# Changing a nanobody against a Clostridium lysozyme

The target is a GH25 family lysozyme from Clostridium, possibly just one domain of it.

Target sequence: MRGIDISMHNGNINFDSVKNAGYDVVIIKATEGVQYVDPFLGQHYNGAKAAGLNIGFYHFMSEKTDPSQQAVDFWNSIKDKQFNVMPCLDIETNSWGRSSNQITDRCLEFLNKFKALSGLSCM

The binder is a 121-residue nanobody.

Starting sequence: DVQLQESGGGSVQAGGSLTLSCTASGLDVSYTILGWYRQAPGKERELIATILPNGNTAYKDSVQGRFIITRDNTGDNTKSTVTLQMNRLKPEDTAVYYCNTYDEREEERTWGQGTRVTVSS

Co-folded model of the target and the binder:
């Protein structure tokens, strides 16, 4: 199965073209940090669903805000949507200069909270 | 700190055009996403157009093909002018329009004070 990750950064997307290019899965950005839903989440979800693609969601980890609250916001944004791909945590930055242990602790806090809320694993 | 100054709002008949402008200073243009949001009466504020540091743009379906966002960064990398050209305006475009900056590195967001656009039928 071939997948692509998408967010506001991908601009406007033609999901039939994505499927015709051989992708089976889209991983849609849902949230970032706290109190921020990707402005294109709904538009991307509806388009991907209409095209019959397999759907997953991801959260972009904020270095600034509480990992447990980030997990709450992520689950709340996806819990009423249909998806069939394991939810993902995206960690791409370290502008705050944290150690590997500090980053791991923040990731574990997020993952544990997400599982407590949803009963699902996140990768 | 980022300072924003918006201009260009006003009243126009349906089918007309307006250009909004936002001058931003005190930012790092390499990490800053610029965007236009709007808030119609009784509605939540919504992103309608955005332009990334690399120049990529995204538009809500309701404005795609009618609105054009552009940015002009100054040579010192601390200032940018973001423009929203609004064509073929409809009464449903009536709203307060807000310029927004988001610094992806600092995770800091700044809002303009808003400029009113009224489109009469």

The target site considered here spans helical residues M8, H9, N10 and Q43 and loop residues including G11, N12, E32, Y36, P39, F40 and S62 to T65. Numbering is sequential along each chain, with no antibody scheme.

All structures and binding effects come from a prediction model, not from measurement. Each mutant is built on and compared with the working design, the best so far. Changed residues always belong to the nanobody.

## I33S, N56W and A58W

The starting design has no reliable pose. What happens with serine at CDR1's I33 and tryptophans at CDR2's N56 and A58?

Prediction: The mutant scores below the start. It too lacks a reliable pose, so contacts offer no explanation.

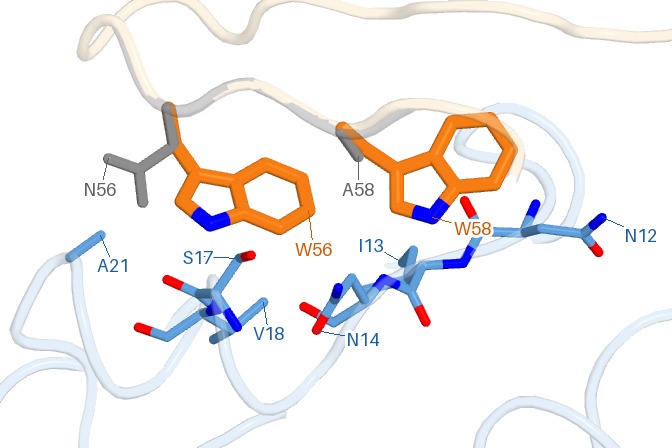
A58W and N56W near target N12, I13 and N14, with the old binder overlaid on the new pose (old side chains gray, new orange, target blue). Dashes in these pictures mark polar contacts in a single prediction; the text goes by what most predictions agree on, which may be fewer bonds.

## L52V

CDR2's L52 has no assignable contacts yet. Does the shorter valine help?

Prediction: L52V is predicted to improve binding and becomes the working design. A credible pose appears, with V52 against target M8 and H9. A compact hydrophobic group probably fits there more easily.

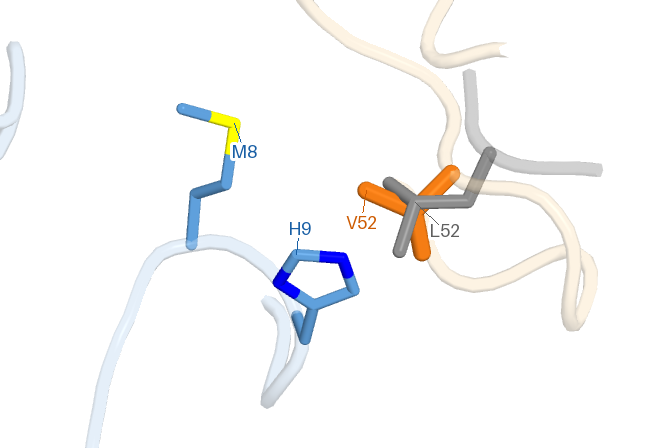
L52V with target M8 and H9.

## A58P

CDR2's A58 rests against target G11 and F40. How does proline fare?

Prediction: This change is predicted to impair binding. P58 keeps those partners and nanobody Q64 hydrogen-bonds to target N12, but L47 and T50 lose target F40, and V52 loses target M8. With these neighbors, the rigid ring may disturb packing.

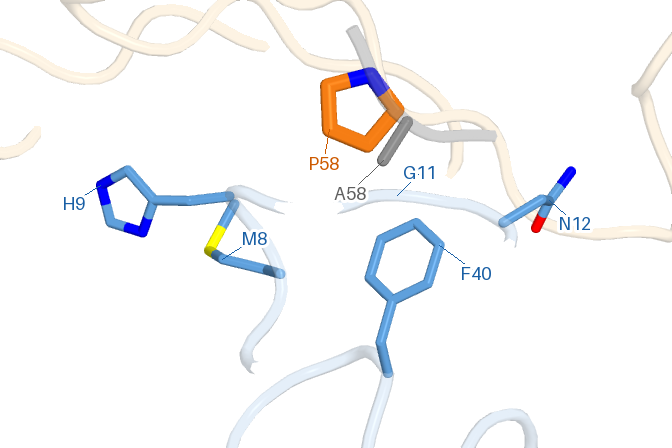
A58P with target M8, H9, G11, N12 and F40.

## V52Y, N56G and R105K

V52 touches target M8 and H9, N56 hydrogen-bonds to H9's backbone, and CDR3's R105 grazes target S95. What follows from changing all three?

Prediction: The mutant is expected to be a much weaker binder, with no dependable pose. Tyrosine may crowd the surface and glycine cannot make asparagine's side-chain bond, but neither effect is isolated.

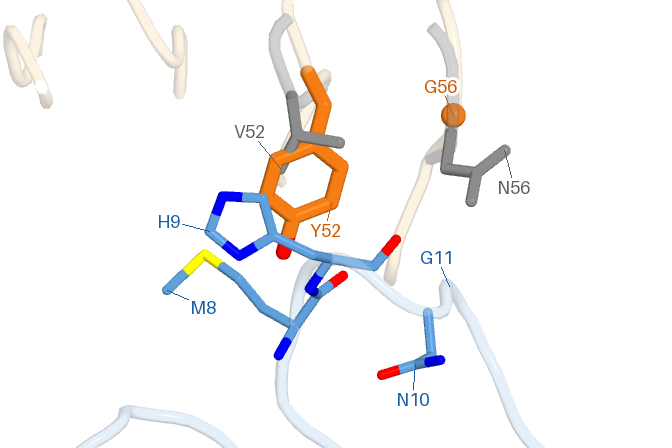
V52Y and N56G overlaid on the earlier pose, near target M8 to G11.

## R109Q

CDR3's R109 lies against target Y36. What does removing its charge do?

Prediction: R109Q comes out ahead in the prediction and is kept. Q109 still touches Y36, now joined by nanobody Y102. Nanobody E107 loses hydrogen bonds to target E63 and K64, and exchanges its like-charged neighbor E63 for E32. The smaller glutamine may let CDR3 settle around Y36.

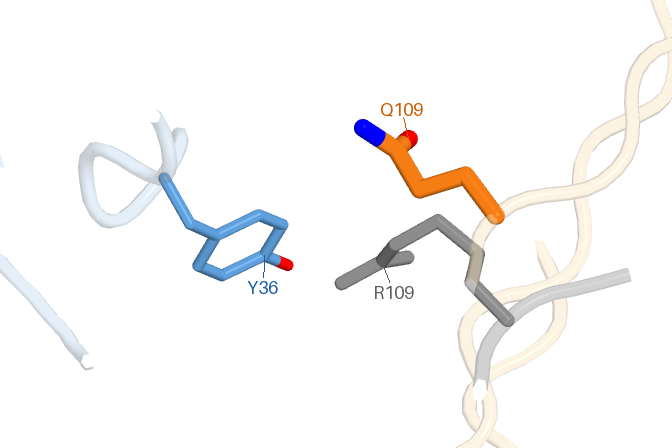
R109Q with target Y36.

## I33V, T50I and A58P

I33 touches target M8, CDR2's T50 touches M8 and F40, and A58 touches G11 and F40. How do valine, isoleucine and proline fare together?

Prediction: The trio is predicted to boost binding greatly, and all three carry forward. Each position keeps its partners, nanobody N54 gains a hydrogen bond to target H9's backbone, and E107 escapes target E32's like charge. Isoleucine plausibly suits the greasy M8 and F40 better than threonine, though no change can claim sole credit. Proline, unfavorable alone, is at least accommodated here.

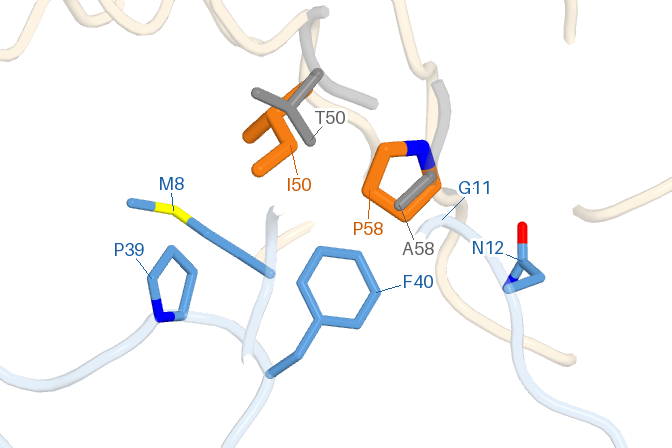
A58P and T50I with target M8, G11, N12, P39 and F40.

## Y59N, E106D and Q109R

CDR2's Y59 makes backbone hydrogen bonds with target N12 and Q43, and CDR3's E106 does so with K64. Q109 touches target Y36. What if the first two shrink and arginine returns?

Prediction: This mutant scores far below the working design and cannot be placed reliably. Restoring arginine undoes an earlier gain, but its share of the loss is unknown.

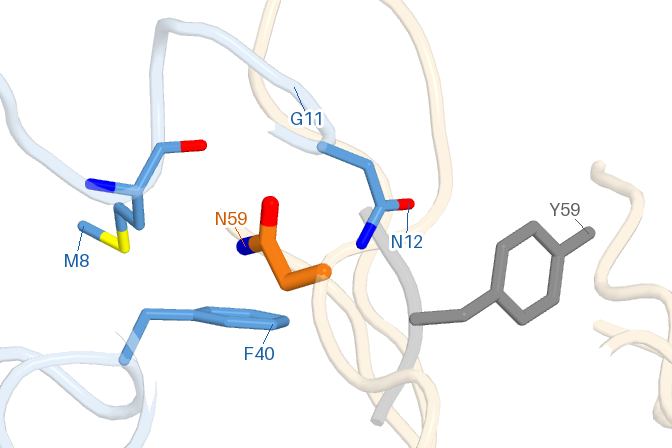
Y59N overlaid on the earlier pose, near target M8, G11, N12 and F40.

## V52I, P58Y and Y102R

V52 meets target M8 and H9, and P58 meets G11 and F40. CDR3's Y102 lies against target E32 and Y36, hydrogen-bonding to E32. How do these replacements compare?

Prediction: They are predicted to diminish binding sharply, leaving no trustworthy pose. Extra bulk in CDR2 or the missing ring at 102 could be responsible.

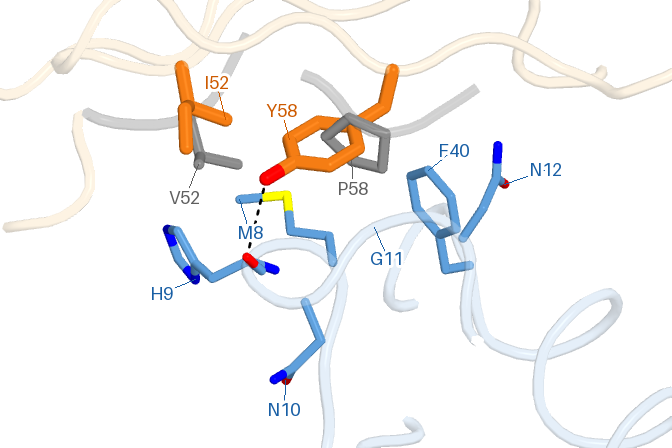
P58Y and V52I with target M8 to N12 and F40.

## N54D

CDR2's N54 hydrogen-bonds to target H9's backbone. What does aspartate do there?

Prediction: Predicted binding is about unchanged, and N54 stays. D54 only brushes H9, suggesting that the bond is dispensable.

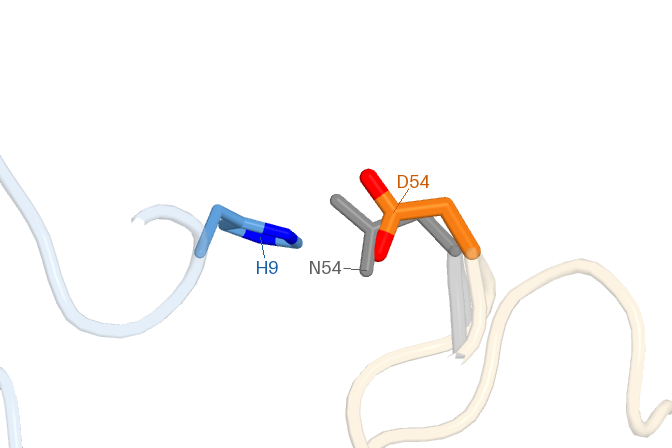
N54D with target H9.

## Y59S

Y59 bonds through its backbone to target N12 and Q43. Does its ring matter?

Prediction: The mutant scores level with the working design, which keeps Y59. Serine preserves those bonds, and nanobody Q64 adds one to N12. The backbone apparently does the work here.

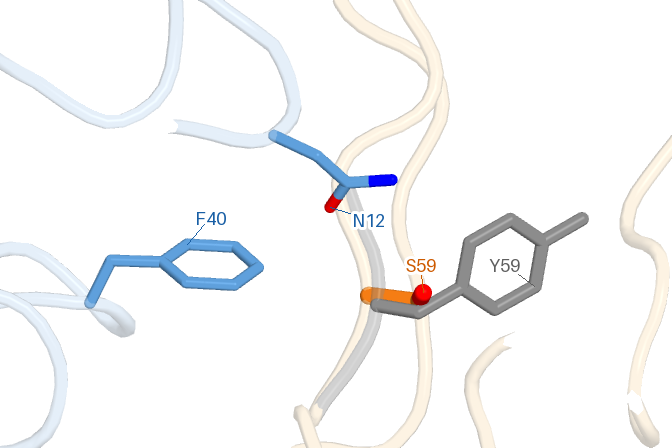
Y59S with target N12 and F40.

## Y102L

Y102 contacts target E32 and Y36 and hydrogen-bonds to E32. How does leucine compare?

Prediction: Y102L falls far behind in the prediction. Leucine only skims target M8 and Y36. Nanobody E107 replaces E104 beside the like-charged E32, and a new bond from K60 to target P39's backbone does not compensate. Leucine likely misses both tyrosine's flat ring and its hydroxyl.

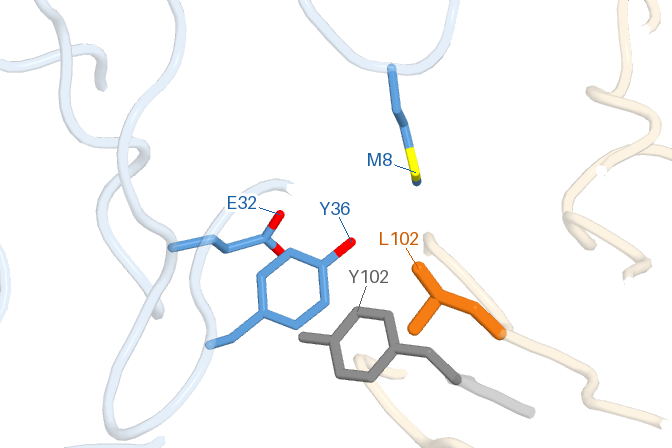
Y102L with target M8, E32 and Y36.

## T57F, Y102F and E107D

CDR2's T57 grazes target N12, and Y102 bonds to target E32. CDR3's E107 hydrogen-bonds to target S62 and rests on K64. What do two phenylalanines and a shorter acid bring?

Prediction: The combination is expected to be a far weaker binder. F57 finds no lasting contact. F102 still packs against E32 and Y36 but cannot hydrogen-bond, while D107 keeps S62 but presses against negative E32. Nanobody E108 gains a salt bridge with target K64, yet backbone bonds to target H9 and Q43 disappear. The missing hydroxyl and charge repulsion may both contribute.

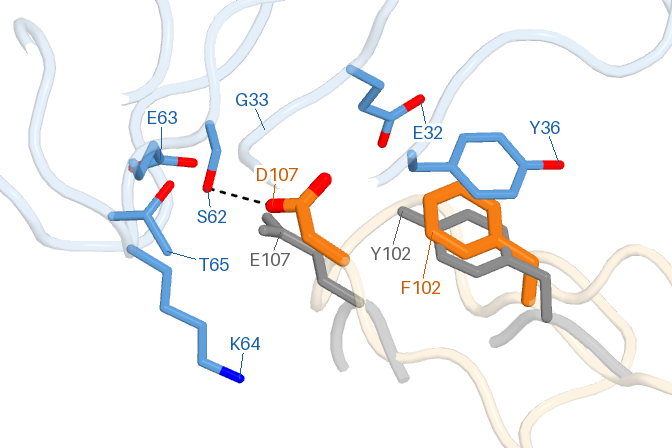
E107D and Y102F with target E32, Y36 and S62 to T65.

## N56Y, T57Q and E104T

N56 bonds to target H9's backbone, and T57 skims N12. CDR3's E104 bonds to H9 but sits near negative target E32. What is the net effect of replacing them?

Prediction: The changes are predicted to impair binding severely. Y56 lies against target H9 and G11 and bonds to N10's backbone, but Q57 holds no steady contact and T104 merely grazes E32. Nanobody N54 and Y59 lose their bonds to H9 and Q43. Disrupted bonding around H9 may outweigh any relief from repulsion.

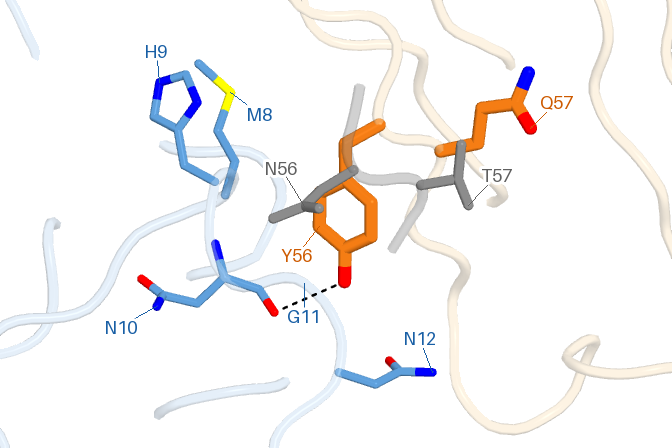
N56Y and T57Q with target M8 to N12.

## N54H

N54 bonds to target H9's backbone. How does histidine fare?

Prediction: N54H scores below the working design. H54 makes no stable contact, nanobody Q64 leaves target N12, and E107 nears target E32. Since aspartate loses the same bond harmlessly, histidine's bulk is the likelier cause.

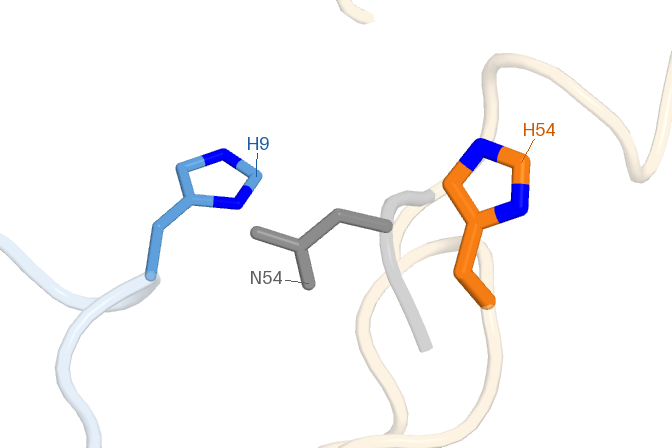
N54H with target H9.

## Y102K

Y102 lies against target Y36 and bonds to negative E32. What does a positive side chain do?

Prediction: Y102K is predicted to diminish binding greatly. Lysine forms a salt bridge with E32 and touches Y36, but nanobody I50 loses target F40, V52 loses M8, and N54 loses its H9 bond. As with leucine, removing the ring seems to shift the wider interface.

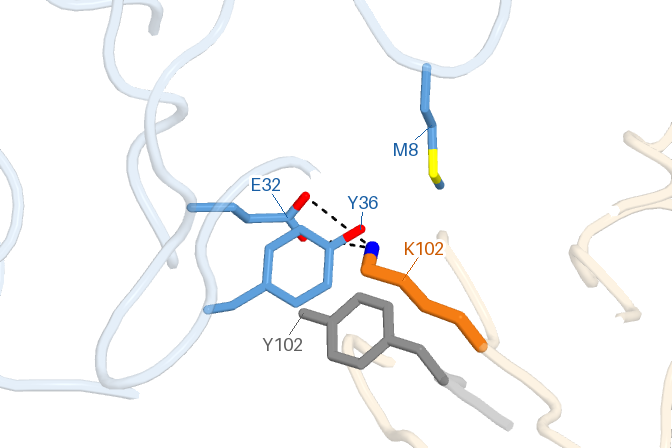
Y102K with target M8, E32 and Y36.

## The resulting design

The best design carries I33V, T50I, L52V, A58P and R109Q. It scores far above the start and has a confidently predicted interface.

Final sequence: DVQLQESGGGSVQAGGSLTLSCTASGLDVSYTVLGWYRQAPGKERELIAIIVPNGNTPYKDSVQGRFIITRDNTGDNTKSTVTLQMNRLKPEDTAVYYCNTYDEREEEQTWGQGTRVTVSS

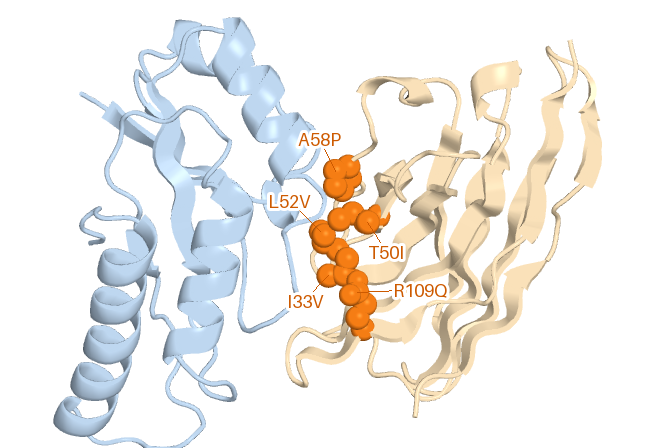
The final complex, target pale blue and binder pale orange, with changed side chains as orange spheres.

## What this target wants

The predictions favor compact hydrophobic side chains over target M8, H9, G11, P39 and F40, supplied by nanobody V33, L47, I50, V52 and P58. Proline is favored only in company with V33 and I50.

At target E32 and Y36, they favor tyrosine at nanobody position 102, offering both ring and hydroxyl, and glutamine over arginine at 109.

Polar contacts complete the modelled interface: nanobody N54, N56 and E104 with target H9, Y59's backbone with N12 and Q43, D61 with Q43, and E106 and E107 with the S62 to K64 stretch. Position 54 tolerates aspartate, and 59 tolerates serine.

The predictions argue against histidine at 54 and leucine or lysine at 102, even when lysine gains a salt bridge. More tentatively, since these changes come in groups, they discourage large aromatics at 52 and 56 to 58, and an acid at 107 crowding target E32.